Our target is the HTH hxlR-type domain-containing protein from Cuniculiplasma.

Target sequence: MMMNTVNKNQEICPIVETIKVIGGKWELTIIRYLSDRPMRFNELLRNAHGISSRTLSRILKILMEKGLVKRELISLQPVVVLYSLTESGSEIRPVIDALRKWGEKYITSGENTIY

Starting binder, a 76-residue minibinder: SKELIEELENLHGDMAFFGNVAKEYYEELKKAEKDTSMSKKEKENRINKIKGARESYIELYKIVKKRYEEVKKLLQ

This is the structural model for those sequences.
């Protein structure tokens, strides 16, 4: 047993690290919206009912820092800025689909669901 | 026109986003300057990254604000 002389905190659990990034109230919902199409900030704000502008800003900032979301300046006349998933960000879609299917079966069964 | 009003609302949202992020980076900068868990070189590298990121959002804010003011004039 080596735990007293070895720093066990050096192990990294991919699931724990993933939860730190996308495990909050809104993060997966925002990623799901962006998986459908690129969106403007105000489109995300309207679609994610109840989120504040400040909370959305913080989440997008973090998702971009983690390489899951990218910002593109599409046009200057008119000025258009869009947010979209990177390749790595888009690869989370099967995880979202699995969560939806599991949730339909075990969490929301017997209720009307919206996909 | 409805198109200009929608553009103004979208530009306002973009300004809010860029402004909010620039403010968050400013707060991160202050925290990084006080962080005792990093080496001097690690601290300098993090501070430079935060400064660069913040400046890019300030630049985006200015670009959007210029168009926002133009659209406001067209609606008057």
């Amino acid at each position: 047993m080596m735990m007293n002389t070895v720093n066990k905190n050096q192990e990294i659990c991919p699931i724990v690290e993933t939860i730190k990034v996308i495990g909050g109230k809104w993060e997966l919902t925002i990623i799901r919206y962006l998986s459908d199409r690129p969106m403007r900030f105000n489109e995300l704000l309207r679609n994610a009912h109840g989120i504040s502008s400040r909370t959305l800003s913080r989440i997008l900032k973090i998702l971009m820092e983690k390489g899951l979301v990218k910002r593109e300046l599409i046009s200057l006349q008119p000025v258009v800025v869009l947010y979209s998933l990177t390749e790595s960000g888009s690869e989370i879609r099967p995880v979202i689909d699995a969560l939806r299917k599991w949730g339909e079966k075990y969490i929301t069964s017997g209720e009307n669901t919206i996909y | 026109s409805k198109e200009l009003i929608e553009e103004l609302e979208n530009l306002h949202g973009d300004m809010a986003f860029f402004g909010n992020v620039a403010k968050e980076y400013y707060e991160e900068l202050k925290k990084a300057e006080k962080d005792t868990s990093m080496s001097k070189k690690e601290k300098e590298n993090r501070i430079n990254k935060i400064k660069g990121a913040r400046e890019s959002y300030i630049e985006l804010y200015k670009i959007v604000k210029k168009r926002y003011e133009e659209v406001k004039k067209l609606l008057q």

Every structure described here, and every gain, loss or tie, is a computational estimate; none of it was measured.

## I63W

We assessed I63W, and the binder was predicted to outperform the starting design, our first baseline. Position 63 is in the binder's second helix. The isoleucine there made only marginal contact with the target's L76 and V79. The tryptophan packed against both and reached the target's L73 as well, although the binder's L60 lost its contact with the target's R71. A plausible reason is size: a large aromatic side chain can cover more of this greasy patch. W63 was carried forward into the baseline.

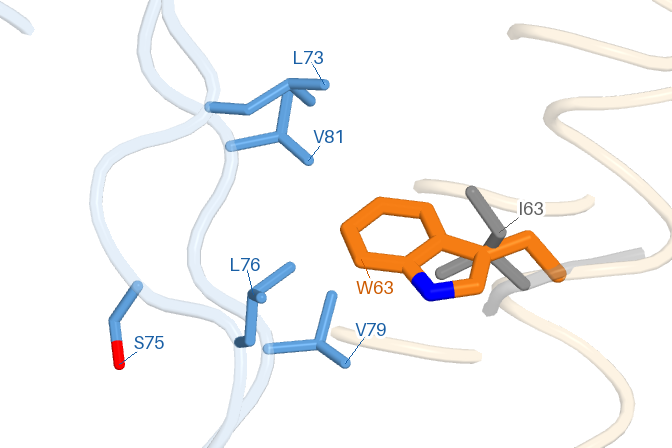
Close-up of I63W, with the old side chain in gray, the new one in orange, and the target's L73, S75, L76, V79 and V81 in blue. The close-ups each come from a single predicted structure, whose polar contacts are dashed; the text counts only contacts that most of the models share.

## Y57N

Once the Y57N variant was considered, binding to the target was expected to decrease relative to the baseline. Y57 is also in helix 2, where it both packed against the target's R71 and hydrogen-bonded to it. N57 kept the hydrogen bond but lost the packing. Asparagine has no aromatic ring to lay against the arginine, which may be what cost the variant. Two contacts from helix 1 disappeared too, so the ring may not be the whole story. The baseline kept Y57.

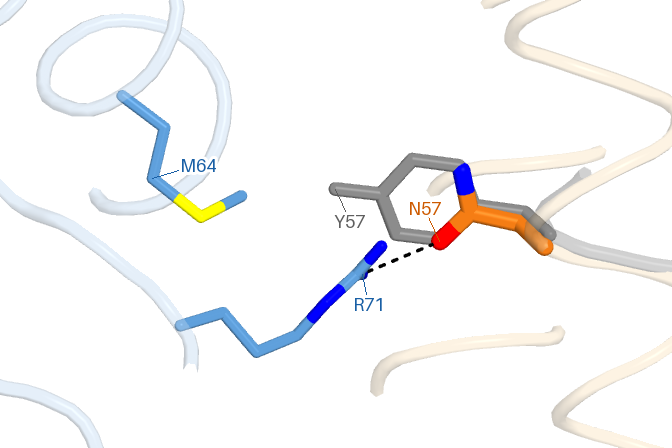
Close-up of Y57N beside the target's M64 and R71.

## L11A

The likely effect of L11A was weaker binding, according to the prediction. L11, in helix 1, packed against the target's V79, and the alanine made no lasting contact with the target at all. Alanine simply offers less hydrophobic surface to a valine, which is a reasonable inference for the loss. The surroundings shifted as well: the binder's D14 lost its salt bridge with the target's R40, while E24 gained one with the target's R58. L11 stayed in the baseline.

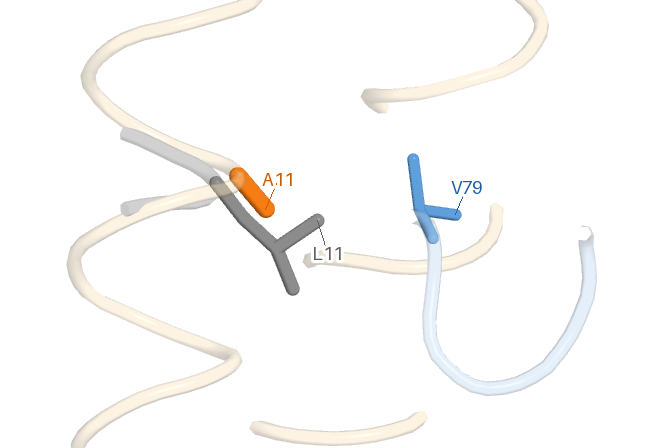
Close-up of L11A beside the target's V79.

## Y25L

The Y25L change seemed to hurt, and the predicted loss was large. In the baseline, Y25 of helix 1 packed against the target's K61 and E65 and hydrogen-bonded to E65. L25 still packed against K61, but everything it had shared with E65 was gone. Leucine is nonpolar and cannot hydrogen-bond through its side chain, so it probably suits a charged pair like K61 and E65 poorly. The baseline went on with Y25.

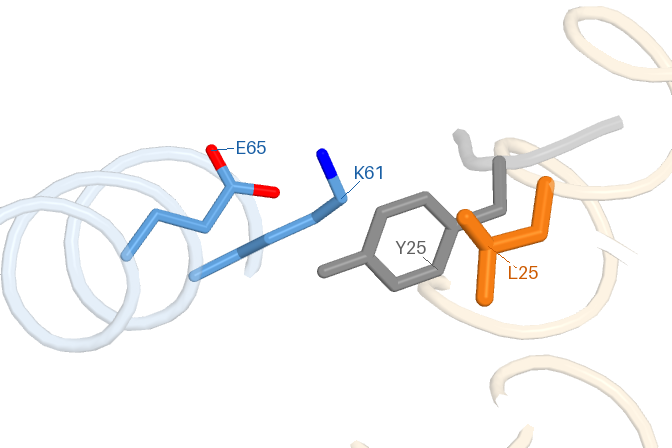
Close-up of Y25L beside the target's K61 and E65.

## F17N

With F17N in place, the binder appeared, in the model, to outbind the baseline. F17 sits in helix 1 and had packed against the target's F41, S57, L60, M64 and Y83. N17 gave up most of that, keeping only F41, but it hydrogen-bonded to the target's S57 and Y83. Those two residues both carry hydroxyl groups, so a polar amide may suit them better than a phenyl ring. Elsewhere, the binder's E7 gained a salt bridge with the target's R40, while L11 lost its contact with V79. N17 joined W63 in the baseline.

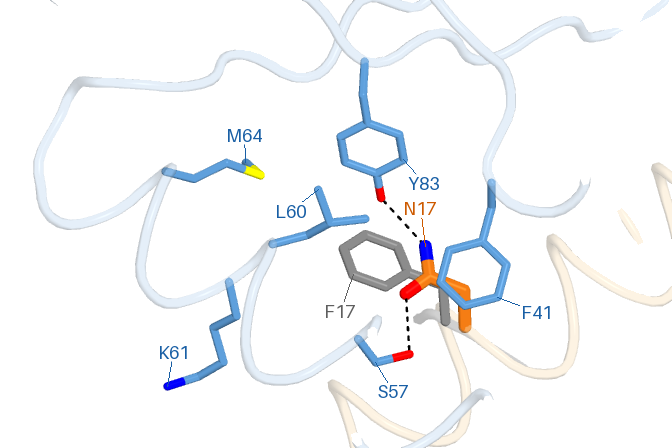
Close-up of F17N beside the target's F41, S57, L60, K61, M64 and Y83.

## N20D

N20D was worth a look because it was not predicted to move binding in either direction. N20, one helical turn along from N17, hydrogen-bonded to the target's S53 and S57 and packed against R54 and S57. D20 was left with only marginal contact to those three residues. On contacts alone we would have expected a loss, so they don't explain the tie. The baseline kept N20.

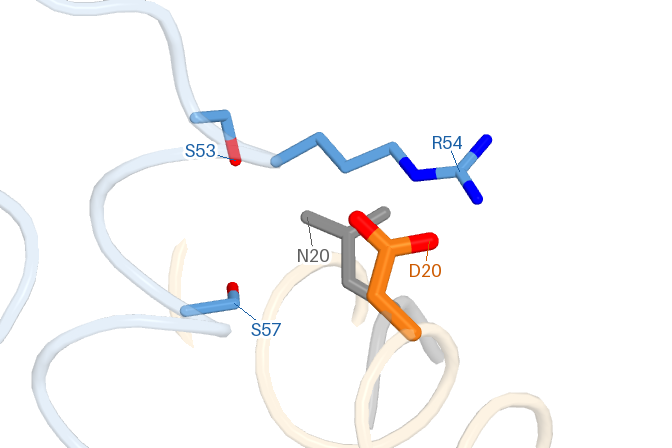
Close-up of N20D beside the target's S53, R54 and S57.

## F18R

We assessed F18R, and the binder was predicted to underperform the baseline by a wide margin. F18, in helix 1, packed against the target's R71 and V81. For the arginine variant, the model could not settle on a trustworthy placement, so there are no new contacts to read. The likely problem is charge: the change puts a positive side chain where the target already has R71, and takes an aromatic ring away from V81. F18 remained in the baseline.

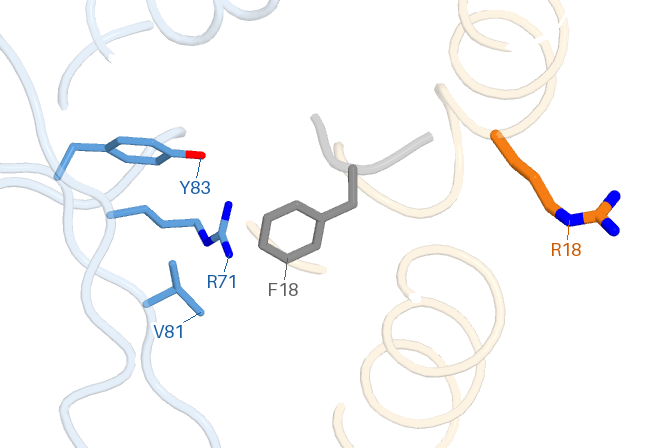
Close-up of F18R, laid onto the earlier design's pose, beside the target's R71, V81 and Y83.

## D14Y

Once the D14Y variant was considered, binding to the target was expected to stay level with the baseline. D14, in helix 1, made a salt bridge with the target's R40. Y14 gave that up, packed against the target's F41, V79 and V81, and hydrogen-bonded to the backbone of V81. It looks like a trade of charge for aromatic packing, with neither coming out ahead. The binder's E7 lost its own salt bridge with R40 along the way. The baseline stayed with D14.

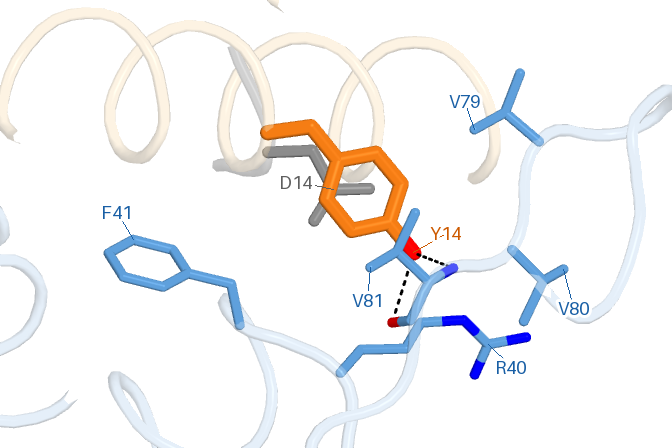
Close-up of D14Y beside the target's R40, F41, V79, V80 and V81.

## E7Y

The likely effect of E7Y was that binding got neither stronger nor weaker, by prediction. E7 is near the start of helix 1 and formed a salt bridge with the target's R40. Y7 turned instead to the target's P78 and V79, packing against both and hydrogen-bonding to the backbone of V79. As with D14Y, a charged contact seems to have been exchanged for an aromatic one of similar value. E7 stayed in the baseline.

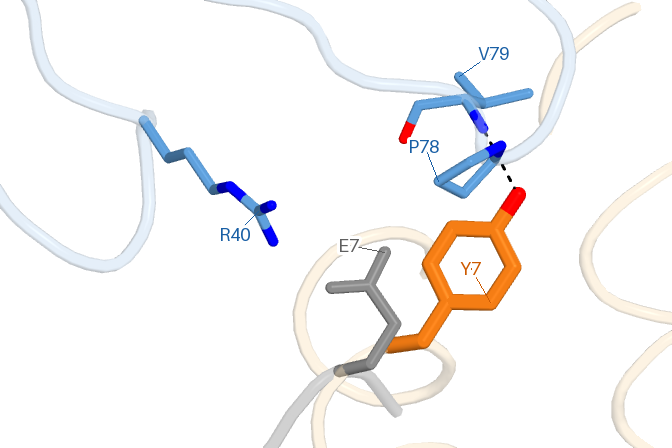
Close-up of E7Y beside the target's R40, P78 and V79.

## N10W

The N10W change seemed to hurt, with a large predicted loss. N10, in helix 1, packed against the target's R40. W10 packed against R40 too, and added the target's N42 and E43. So the new side chain touched more of the target and still did worse. Meanwhile the binder's E7 and D14 both lost their salt bridges with R40. One reading is that tryptophan is too bulky here and disturbs its neighbors. N10 was retained.

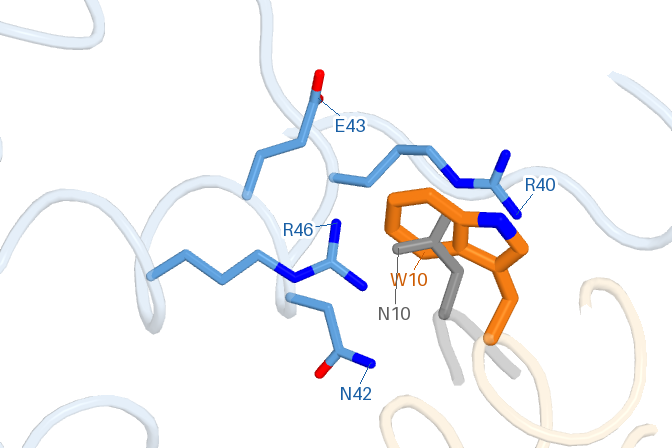
Close-up of N10W beside the target's R40, N42, E43 and R46.

## N10Q

With N10Q in place, the binder appeared to underperform the baseline, again by prediction. This is a much gentler change at the same position: glutamine has the same amide, on a slightly longer side chain. Q10 still packed against the target's R40, but E7's salt bridge with R40 was lost, as was R67's contact with V79. The extra length may be enough to upset a tight spot. The baseline still carried N10.

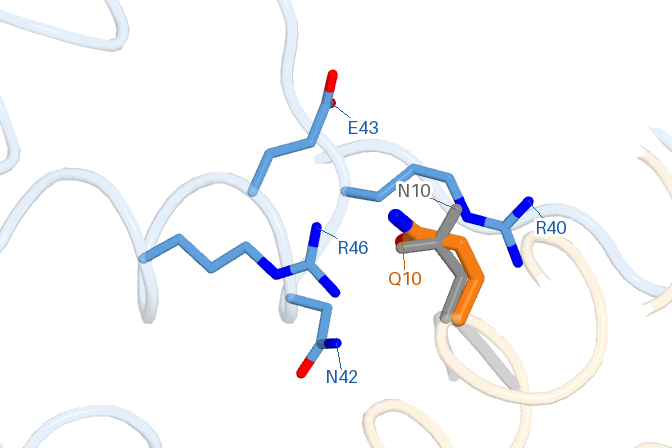
Close-up of N10Q beside the target's R40, N42, E43 and R46.

## N10F

N10F was worth a look because it was predicted to impair binding to the target. F10 behaved much like W10: it packed against the target's R40, N42 and E43, while the binder's E7 and D14 lost their salt bridges with R40. All three replacements at position 10 were larger than asparagine, and all three were predicted to be worse, which fits the idea that bulk is the problem. The baseline was unchanged.

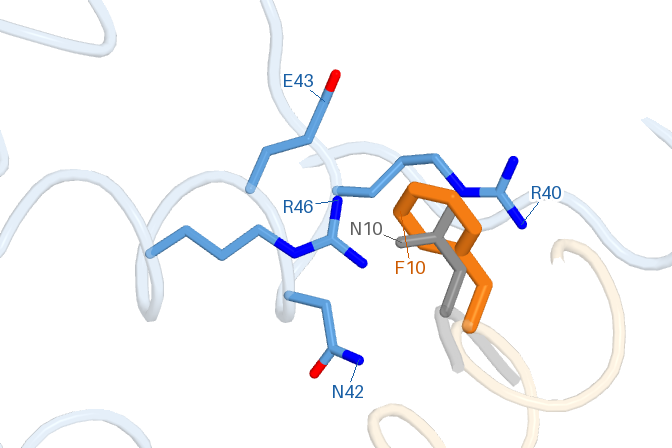
Close-up of N10F beside the target's R40, N42, E43 and R46.

## R67G

We assessed R67G, and the binder was predicted to underperform the baseline. R67, toward the end of helix 2, packed against the target's P78 and V79. Glycine has no side chain to do that, and only a marginal contact with V79 was left. Losing that cover is the simplest explanation, though the binder's Y57 and V64 also lost packing, against R71 and V79 respectively. R67 stayed.

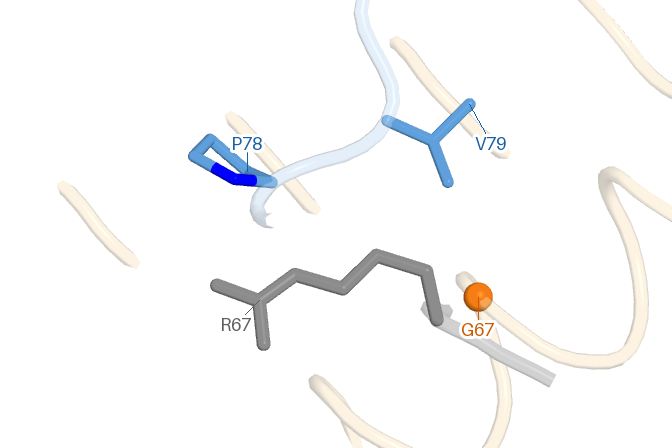
Close-up of R67G beside the target's P78 and V79.

## N17A

Once the N17A variant was considered, binding to the target was expected to decrease relative to the baseline. Here we returned to position 17. A17 still packed against the target's F41, but the hydrogen bonds to S57 and Y83 were gone, since alanine has no polar group to make them. That probably accounts for at least part of the loss. W63 also let go of the target's L73. The baseline kept N17.

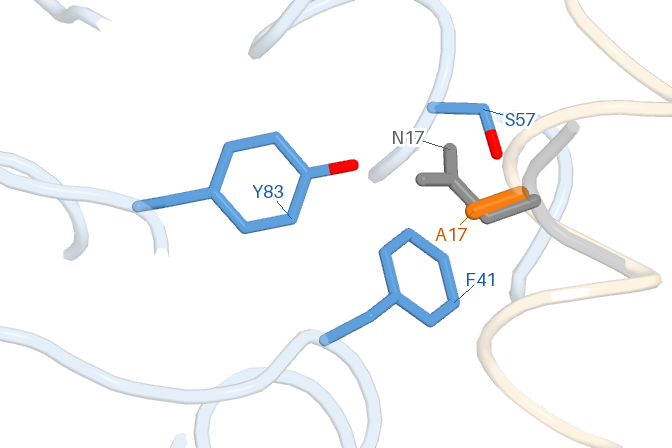
Close-up of N17A beside the target's F41, S57 and Y83.

## E6L

The likely effect of E6L was that binding got neither stronger nor weaker, as modelled. E6 lies near the start of helix 1 and had only a marginal contact with the target's R46. L6 was no closer. With so little touching the target before or after, a tie is unsurprising. E6 stayed in the baseline.

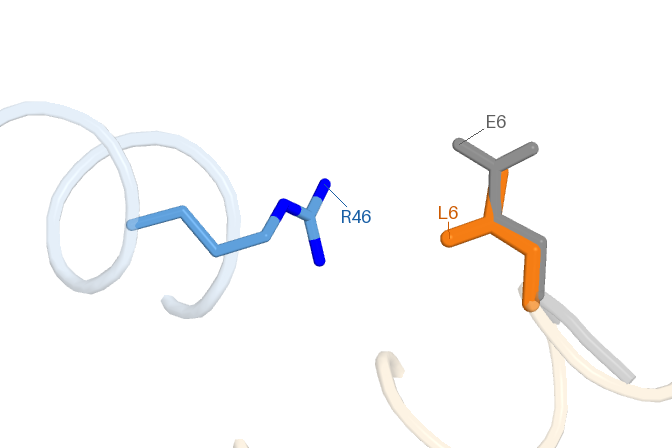
Close-up of E6L beside the target's R46.

## E7S

The E7S change seemed to do nothing to predicted binding. S7 is short and uncharged, so E7's salt bridge with the target's R40 disappeared, leaving a marginal contact with P78. D14 lost its salt bridge with R40 as well, though it now packed against the target's V81, and W63 picked up V79. Those gains may have offset the losses. The baseline held on to E7.

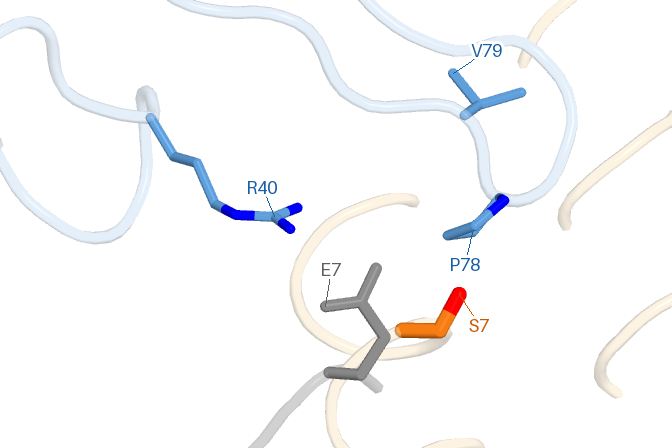
Close-up of E7S beside the target's R40, P78 and V79.

## G13K

With G13K in place, the binder appeared to fall far below the baseline in the prediction. G13 sits in helix 1, just brushing the target's F41 and N42. The model found no dependable placement for the lysine variant, so it gives us no contacts to compare. Our inference is about size: a long side chain probably has little room where glycine had none. G13 was kept.

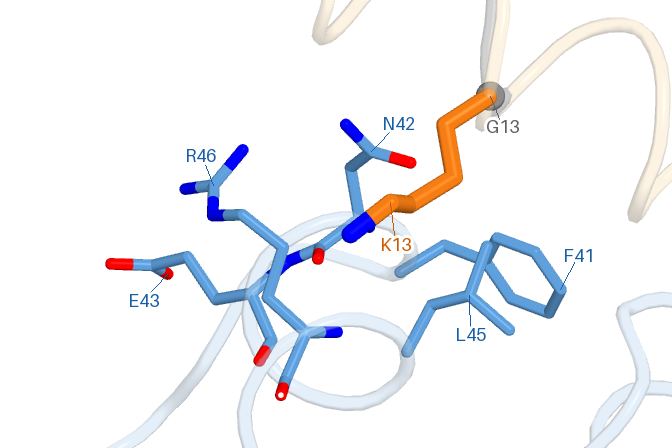
Close-up of G13K, laid onto the earlier design's pose, beside the target's F41, N42, E43, L45 and R46.

## F18W

F18W was worth a look because it was not predicted to shift binding to the target. W18 packed against the target's R71 and V81, just as F18 had, and added a hydrogen bond to Y83. Set beside F18R, this suggests the position accepts a different aromatic ring but not a positive charge. E7's salt bridge with R40 was lost, which may have cancelled any benefit. F18 remained.

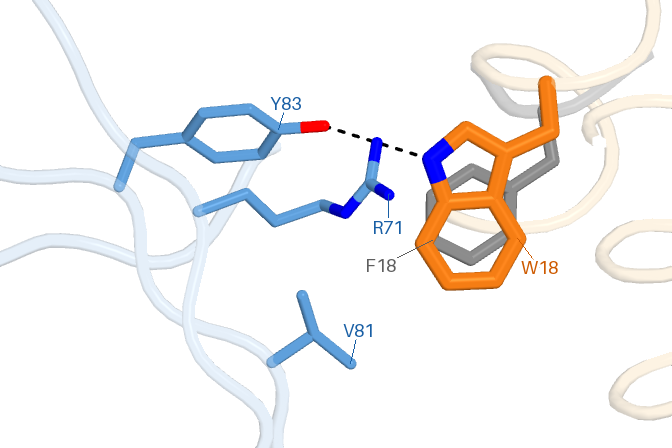
Close-up of F18W beside the target's R71, V81 and Y83.

## N17D

We assessed N17D, and the binder was predicted to underperform the baseline. D17 made the same contacts as N17: packing against the target's F41 and hydrogen bonds to S57 and Y83. Its own contacts therefore don't explain the loss. The side chain does now carry a negative charge, which may suit this spot less well than a neutral amide. E7's salt bridge with R40 was also missing. N17 stayed in the baseline.

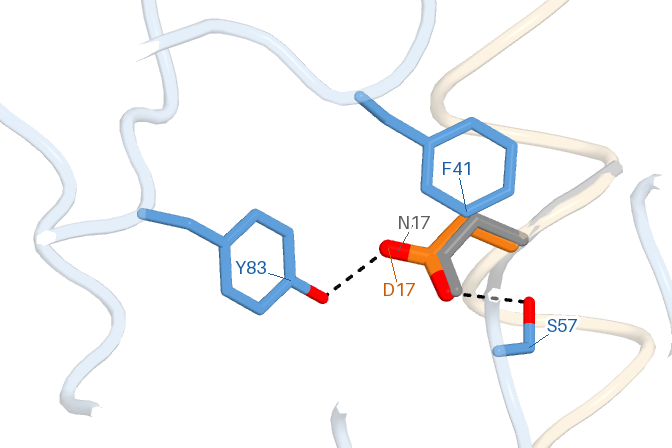
Close-up of N17D beside the target's F41, S57 and Y83.

## Where the design ended up

The overall best was the starting design with two changes, I63W and F17N, and it was predicted to bind better than the start.

Final binder: SKELIEELENLHGDMANFGNVAKEYYEELKKAEKDTSMSKKEKENRINKIKGARESYIELYKWVKKRYEEVKKLLQ

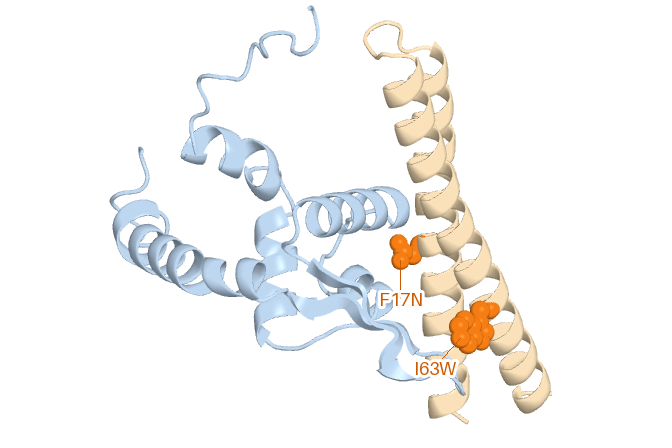
The whole final complex, with the target in pale blue, the binder in pale orange, and the side chains that differ from the start as orange spheres.

## What this target wants from a binder

The predictions favor a neutral amide at position 17, facing the target's S57 and Y83; phenylalanine, alanine and aspartate all came out worse. They favor an aromatic ring at 18, against R71 and V81, and strongly disfavor arginine there. At 63, a broad tryptophan over L73 and L76 was preferred to isoleucine.

Y25, beside K61 and E65, and Y57, on R71, each did better as tyrosine than as the one replacement tried. The same goes for L11 and for R67, which lies over P78 and V79, where trimming the side chain was costly. L11 and Y57 were tested before N17 came in, so those lessons are a little less secure.

What to avoid is bulk at position 10, where asparagine beat three larger side chains, and lysine at 13. Positions 6, 7, 14 and 20 tolerated the changes tried, one at a time. Salt bridges to R40 therefore look useful but replaceable, and extra contacts alone did not guarantee a better prediction.